Mutating a minibinder against an ABC transporter ATP-binding protein

The target was an ABC transporter ATP-binding protein, or possibly one domain of it. Such proteins use ATP to drive transport across membranes.

Target sequence: MSDKGAAVGLEGVSKRFDTRKDGGLLALDKVDFALRPGEFVSIVGPSGCGKSTLLRIMAGLVAPSTGRCTRPDGIETAFVFQEAALLPWRNVERNAQLLMELEGHSPDSYRPRAAEALKLVGLAGFEKSYPHQLSGGMRMRLSLARALALRPGLLLLDEPLAAVDELTRDVLQEELSSLWRQAGFTGVLVTHNVHEAVYLSNRVVVMSPRPGRILDVIDVPFAFPRAPELRASADFAALTGQVTSVLRAQHHAQAVA

Starting binder, 63 residues in three helices: IEEQFPLEIFVRDFREFSKENPGIDEIQAQYDFLKSYKKRSGSDSNPLFDIFMKDVEAEKKKQ

Computed backbone of the complex, before any changes:
């Protein structure tokens, strides 16, 4: 029983989207997977493999066509989109407060929580700036702060750091990892960046091309907290190579077929 | 969680409108767009649009 992180179960999950032809698009095919409370898991796979669909099913936003997804009742869930969805007429502070405001929190509650979240993502001092005054990476940091201010039991991230440079990405990964350890939420990250997946995660889920199936679930054996220098180690390179090999084996088989 | 997806859709639509309307940085143009968008979307009961209208009205008063 975890008071902090949500368990999520997927049992035989498939997803078909109706189209005009061919009986629809089968996005996912019989996915079996379980998130442990407080775990951080990354999903990697080729473009169009159903990673985002799977993430939305875990969020409870999309119903599976067959199988089932189980989640704790009443769990606070936050979703970080690939493109930040920021209100252009609100400054940083007011954007960070939005989701709590929508959930009916009072200003006495959401003001300090938003300020704390902004500090965590490195936006302290930018409170009065507007989205058009921010880099793409800073806009994504703001989107992340807005989600984290909800103090979610389940945090779902769809390529949240794609727009940031490598050094900023590394810093945000380190901060996200520290926050995850401290807060204990269950995290799911969709990314194409294998290094990011291995650095952040307890396990990396490797997806096939469409229809998406789980090809492998790779345990990441590095102890937390993970030092930044881990990224330069031979053991880290070996594991990222292992993940990449699974992805390449599927790509080669697809090309030969 | 439900409000997060309408927010994403709105911002995408606003961005597309902005590309075709060079004056959109002006607060009056933002106000006019939002008012039209709320009407087309049928969002009278959605608290997002109450917040949006209140925000833009306050900014419009600042000039």
């Amino acid at each position: 029983m975890s008071d902090k992180g949500a368990a999520v179960g997927l049992e035989g999950v498939s997803k078909r989207f109706d189209t005009r032809k061919d009986g629809g698009l089968l996005a996912l095919d019989k996915v079996d997977f379980a998130l442990r409370p407080g775990e951080f898991v990354s999903i990697v796979g080729p473009s169009g493999c159903g990673k985002s669909t799977l993430l939305r099913i875990m969020a409870g936003l999309v119903a599976p066509s067959t199988g089932r997804c189980t989640r704790p009742d009443g769990i606070e869930t936050a979703f970080v989109f690939q493109e930040a969805a920021l209100l252009p007429w609100r400054n940083v502070e007011r954007n960070a407060q939005l989701l709590m405001e929508l959930e009916g929190h009072s200003p006495d509650s959401y003001r300090p929580r938003a300020a704390e979240a902004l500090k965590l993502v490195g936006l302290a001092g930018f409170e009065k700036s507007y989205p058009h005054q921010l880099s793409g990476g800073m806009r994504m940091r703001l989107s992340l702060a807005r989600a984290l201010a909800l103090r979610p039991g389940l945090l779902l991230l769809d390529e949240p750091l794609a727009a940031v440079d490598e050094l900023t990405r590394d810093v945000l990964q380190e901060e996200l990892s520290s926050l995850w350890r401290q807060a204990g939420f269950t995290g799911v990250l969709v990314t194409h960046n294998v290094h990011e997946a291995v650095y952040l995660s307890n396990r990396v889920v490797v997806m096939s091309p469409r229809p998406g199936r789980i090809l492998d679930v790779i345990d990441v054996p590095f102890a937390f907290p993970r030092a930044p220098e881990l990224r330069a180690s031979a053991d880290f390179a070996a594991l990222t190579g292992q993940v990449t090999s699974v992805l390449r084996a599927q790509h080669h088989a697809q090309a030969v077929a | 969680i439900e409000e997060q997806f309408p927010l994403e859709i709105f911002v995408r639509d606003f961005r597309e409108f902005s590309k075709e309307n060079p004056g959109i940085d002006e607060i009056q143009a933002q106000y006019d767009f939002l008012k039209s968008y709320k009407k087309r979307s049928g969002s009278d009961s959605n608290p997002l649009f109450d917040i949006f209208m209140k925000d833009v009205e306050a900014e419009k008063k600042k000039q």

The target's site was largely hydrophobic, with Leu61 and Phe81 near a strand spanning Thr77 to Phe79, a loop bearing Leu87, Pro88 and Trp89, and a helix bearing Leu98 and Leu102. Its charged residues included Glu83, Arg90 and Arg94.

All structures and binding effects described here were predicted by computation, and none were measured. Each round mutated the baseline, meaning the best design so far.

1. F10I+R15K, both in helix 1, was inferior by the score to the starting design. Binder Phe10 had rested against target Trp89, and binder Arg15 had formed a salt bridge with target Glu83. The variant could not be placed reliably on the target. Isoleucine lacks a ring and lysine offers fewer hydrogen bonds than arginine, so either mutation may have contributed.

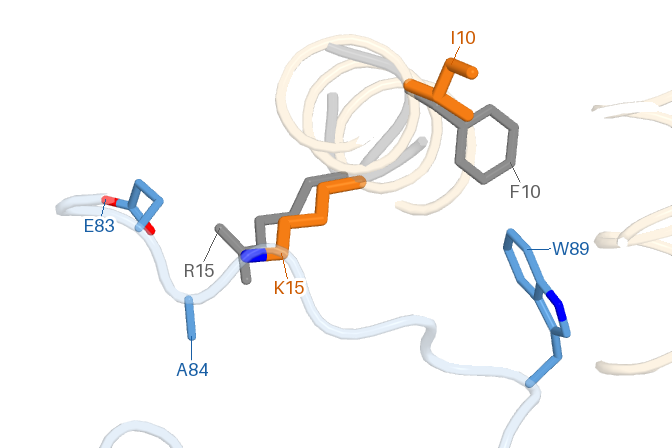
F10I and R15K are shown near target Glu83, Ala84 and Trp89, with old side chains gray, new ones orange and target residues blue. In every panel, a dashed line is a polar contact in that particular model; the text follows the consensus of the predictions, so the two can differ.

2. E8L+F14Y+Q30L was superior by the score and became the baseline. In binder helix 1, Leu8 kept the contact with target Phe81 and added Glu83, while Tyr14 kept target Pro88 and added Trp89. In helix 2, Leu30 settled against that tryptophan, which glutamine had only grazed, although binder Val56 lost touch with it. Covering more of the ring and removing a negative charge near target Glu83 plausibly helped, but no mutation was tested alone.

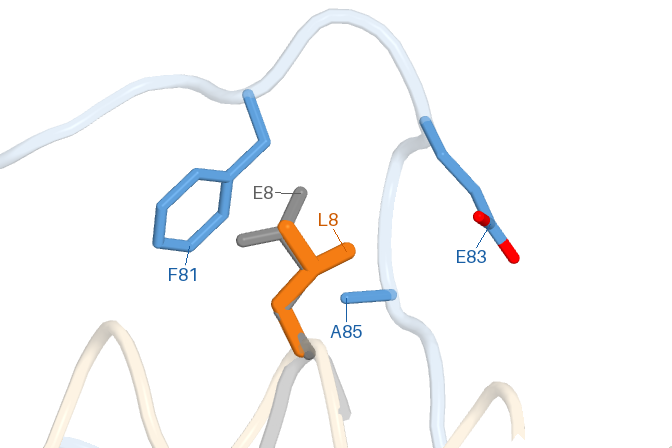
E8L is shown with target Phe81, Glu83 and Ala85.

3. By the score, F5K+Y14E+L30P was far inferior. Binder Phe5 had lain against target Arg56, Leu61, Phe79 and Phe81, while binder Tyr14 and Leu30 had covered target Trp89. No dependable binding arrangement emerged. Charges probably suited these largely nonpolar surfaces poorly, and proline may have distorted helix 2.

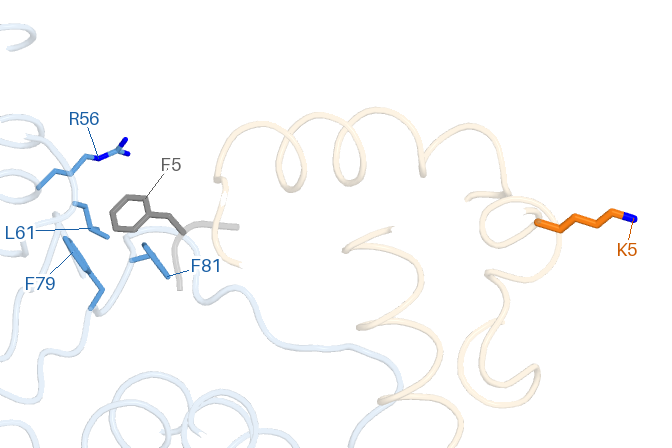
F5K is overlaid on the baseline's pose beside target Arg56, Leu61, Phe79 and Phe81.

4. F5K+L48W+F52I proved inferior by the score. Binder Lys5 only brushed target Leu61, giving up the phenylalanine's broad contact. In helix 3, Trp48 still met target Leu102, and Ile52 still met target Leu87 and Trp89. The loss at position 5 was the most visible change, though the other mutations could have shared the cost.

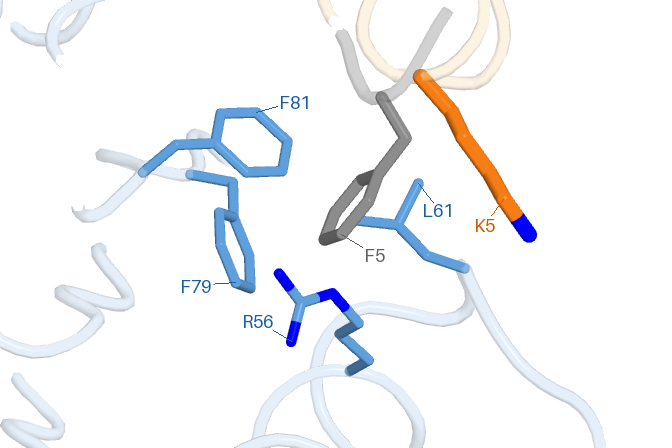
F5K appears among target Arg56, Leu61, Phe79 and Phe81.

5. E3D, in helix 1, was about level by the score, and the baseline stood. Binder Glu3 had leaned on target Leu102, which the shorter aspartate hardly reached. That contact apparently contributed little.

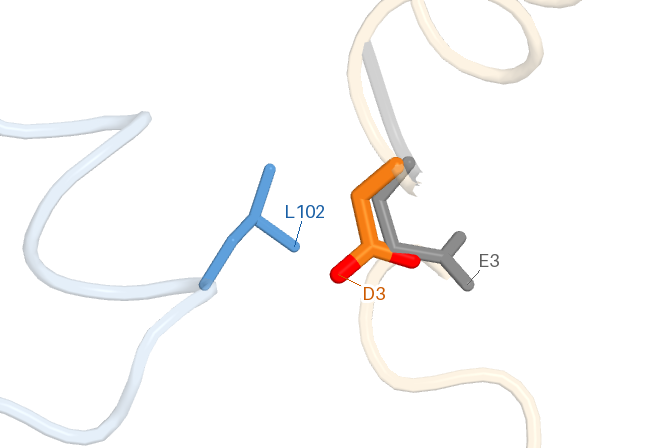
E3D is shown next to target Leu102.

6. The combination L7I+R15K+D55M was far inferior by the score. In helix 1, Leu7 had touched target Leu98, and Arg15 had paired with target Glu83. In helix 3, Asp55 had made a hydrogen bond to target Trp89 and salt bridges to target Arg90 and Arg94. The variant's placement was uncertain. Uncharged methionine cannot form those bridges, which offered a likely explanation without excluding the other mutations.

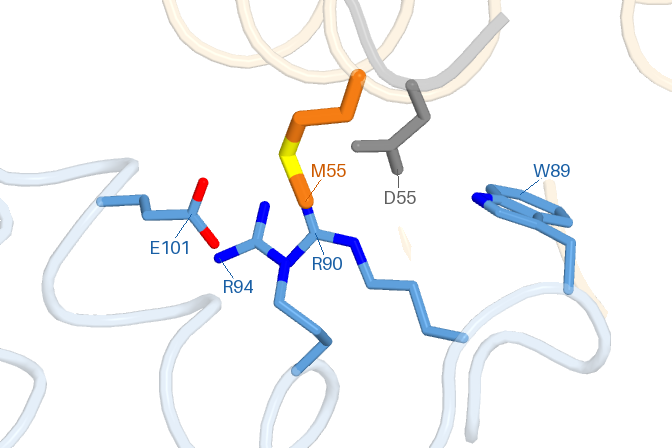
D55M is superimposed on the baseline's pose near target Trp89, Arg90, Arg94 and Glu101.

7. I1Q+F10V+L48H came out far inferior by the score. Ile1, in the binder's opening loop, had nestled against target Leu61 and the strand from Thr77 to Phe79. Binder Phe10 had met target Trp89, and binder Leu48 had met target Leu102. No trustworthy complex was obtained, perhaps because each of these hydrophobic side chains became smaller or more polar.

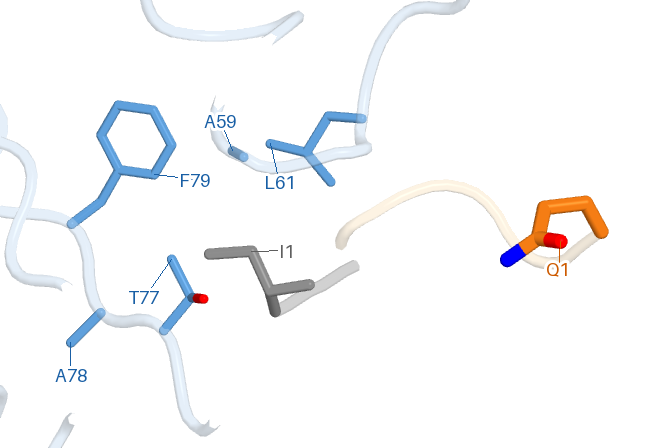
I1Q is laid onto the baseline's pose with target Ala59, Leu61, Thr77, Ala78 and Phe79.

8. I51V, in helix 3, was superior by the score and was carried forward. Binder Ile51 had contacted target Glu101 and Leu102, whereas valine kept only Leu102. Withdrawing a nonpolar group from a charged neighbor may have helped, but the contacts alone did not explain the gain.

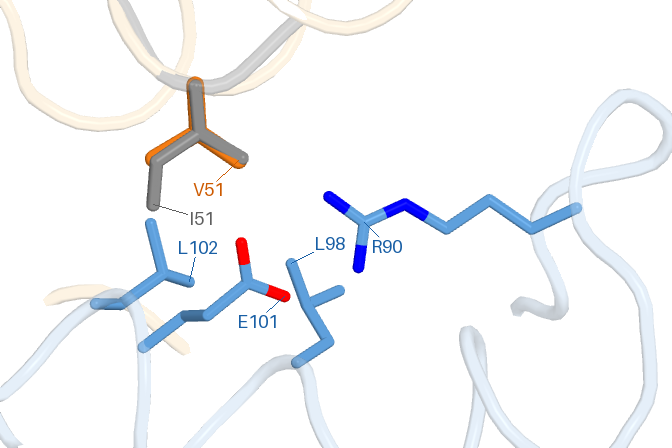
I51V is shown with target Arg90, Leu98, Glu101 and Leu102.

9. With R12E, in helix 1, the design was inferior by the score. Binder Arg12 had formed a salt bridge with target Glu83. Glutamate scarcely touched that residue, and binder Leu8 lost its contact there too. This single mutation suggested that attraction between opposite charges had given way to repulsion.

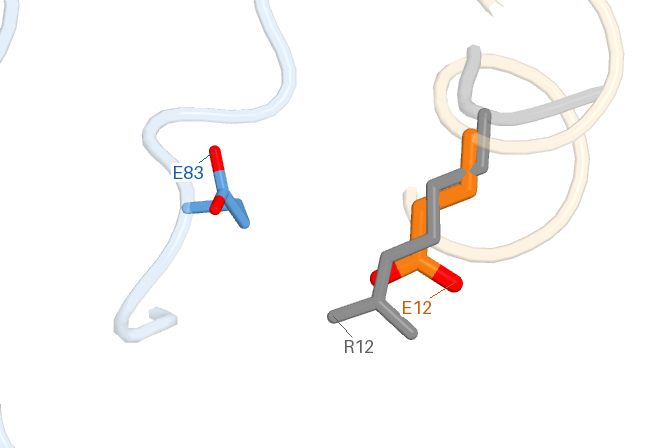
R12E appears beside target Glu83.

10. I1V+E26F+L48W was far inferior to the baseline by the score. Binder Val1 kept most of the isoleucine's contacts but lost target Ala78. Phe26, in helix 2, lay against target Trp89 as glutamate had, and binder Trp48 stayed on target Leu102. Such modest contact changes did not account for so large a decline.

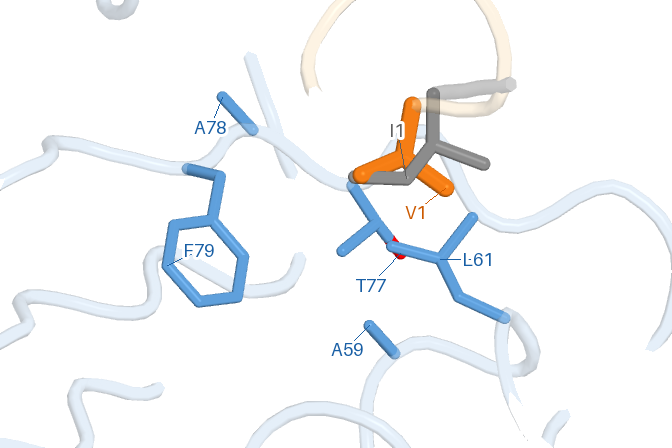
I1V is shown with target Ala59, Leu61, Thr77, Ala78 and Phe79.

11. By the score, E26N+D55S was far inferior. Binder Glu26 and Asp55 had both contacted target Trp89, and the aspartate had also paired with target Arg90 and Arg94. The variant found no convincing position on the target. Both mutations removed negative charge, which probably mattered near those arginines.

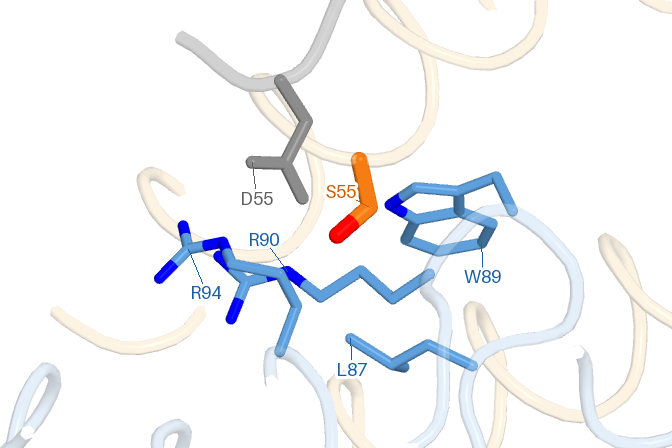
D55S is overlaid on the baseline's pose near target Leu87, Trp89, Arg90 and Arg94.

12. D55W alone was far inferior by the score. No reliable complex was predicted. Tryptophan is bulky and neutral, so it could not reproduce the salt bridges from binder Asp55 to target Arg90 and Arg94. This round isolated position 55, and lost charge was an explanation that also fitted the methionine and serine variants.

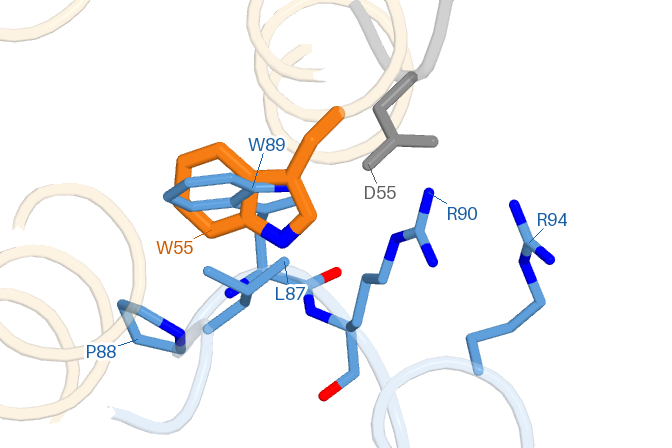
D55W is superimposed on the baseline's pose with target Leu87, Pro88, Trp89, Arg90 and Arg94.

13. F5L+P47L was superior by the score, making it the new baseline. Binder Leu5 kept target Phe81 but gave up Arg56, Leu61 and Phe79. In helix 3, Leu47 rested on target Leu102, which proline had hardly reached. The added contact or a steadier helix may have outweighed the losses, although the mutations were not separated. Position 5 evidently did not require a ring in this design.

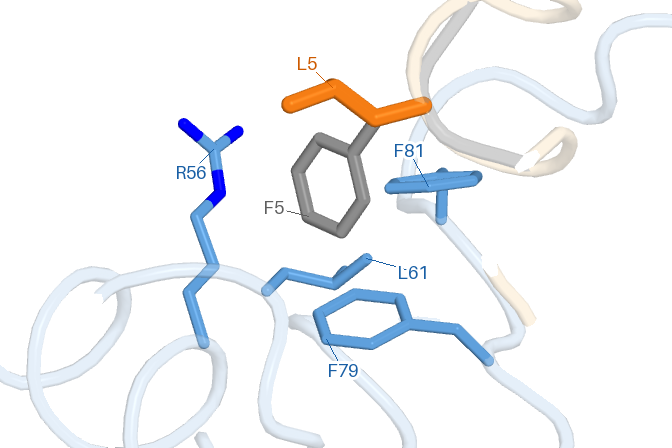
F5L appears among target Arg56, Leu61, Phe79 and Phe81.

14. I1A+K38Y proved far inferior by the score. Binder Ala1 retained target Thr77 but lost Leu61 and Ala78. Position 38, in helix 2, had no lasting contact with the target before or after. Reduced packing at position 1 seemed the likelier cause, though tyrosine could have affected the binder's own fold.

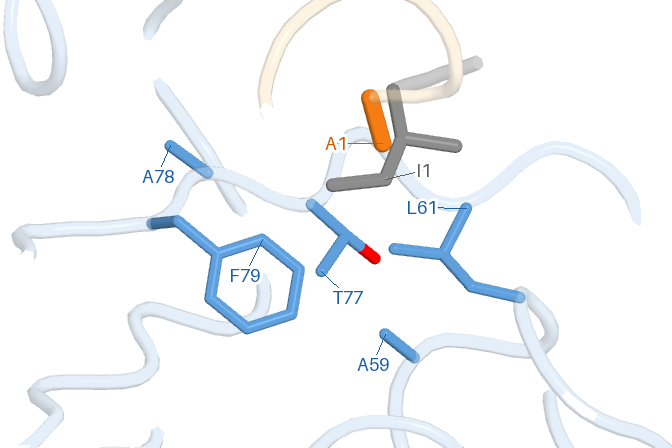
I1A is shown with target Ala59, Leu61, Thr77, Ala78 and Phe79.

15. The pair Y37Q+F52G was far inferior by the score. Binder Phe52 had spanned target Leu87, Trp89 and Leu98. Glycine held none of them, and neighboring Val51 lost target Leu102. Position 37, in helix 2, made no persistent target contact in either form. Glycine probably left a cavity and loosened helix 3, but an effect of Y37Q on folding remained possible.

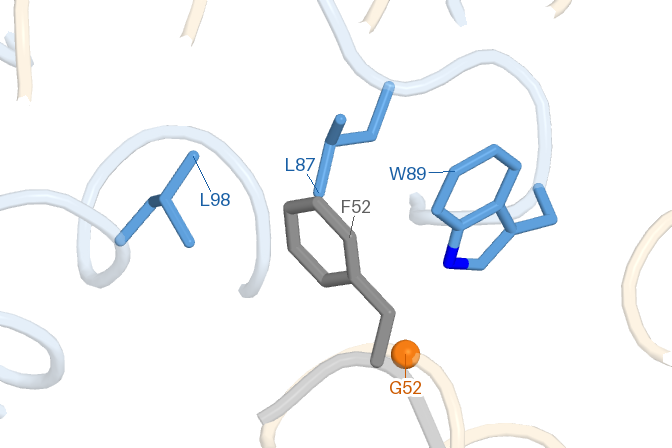
F52G is shown beside target Leu87, Trp89 and Leu98.

16. E26D+F52L gave a design far inferior by the score. The shorter binder Asp26 no longer held target Trp89, while binder Leu52 kept target Leu87 and Trp89 but lost Leu98. Charge and hydrophobic character were preserved, which suggested that reach or shape mattered at one or both positions.

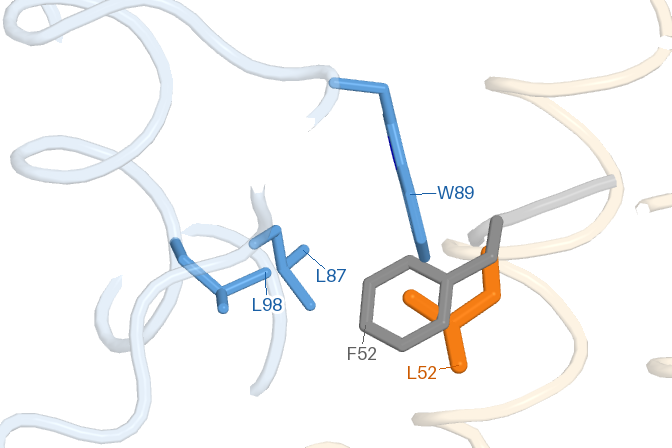
F52L appears with target Leu87, Trp89 and Leu98.

The best design overall came from round 13 and was far superior to the start by the score, with a confidently predicted interface. It carried F5L+E8L+F14Y+Q30L+P47L+I51V.

Final sequence: IEEQLPLLIFVRDYREFSKENPGIDEIQALYDFLKSYKKRSGSDSNLLFDVFMKDVEAEKKKQ

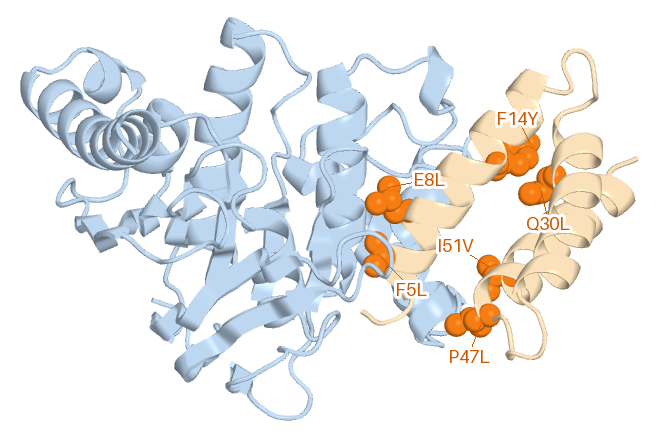
The final complex is shown with the target pale blue, the binder pale orange and the side chains that differ from the start as orange spheres.

The predictions favored a binder that surrounded target Trp89, using Phe10, Tyr14, Glu26, Leu30 and Phe52, the last also reaching target Leu98. Elsewhere they favored aliphatic side chains: Ile1 against target Leu61 and the strand, Leu5 and Leu8 on target Phe81, and Leu47, Leu48 and the small Val51 around target Leu102. Binder Gln4 made hydrogen bonds to the strand's backbone but was never varied.

They also favored complementary charges, with binder Asp55 facing target Arg90 and Arg94, and binder Arg12 and Arg15 facing target Glu83. Single mutations argued against a bulky neutral residue at binder position 55 or an acidic one at 12. Combined mutations argued, less directly, against shrinking positions 1, 10, 26 or 52, and against lysine at 5 or 15, tryptophan at 48, or proline within helix 2.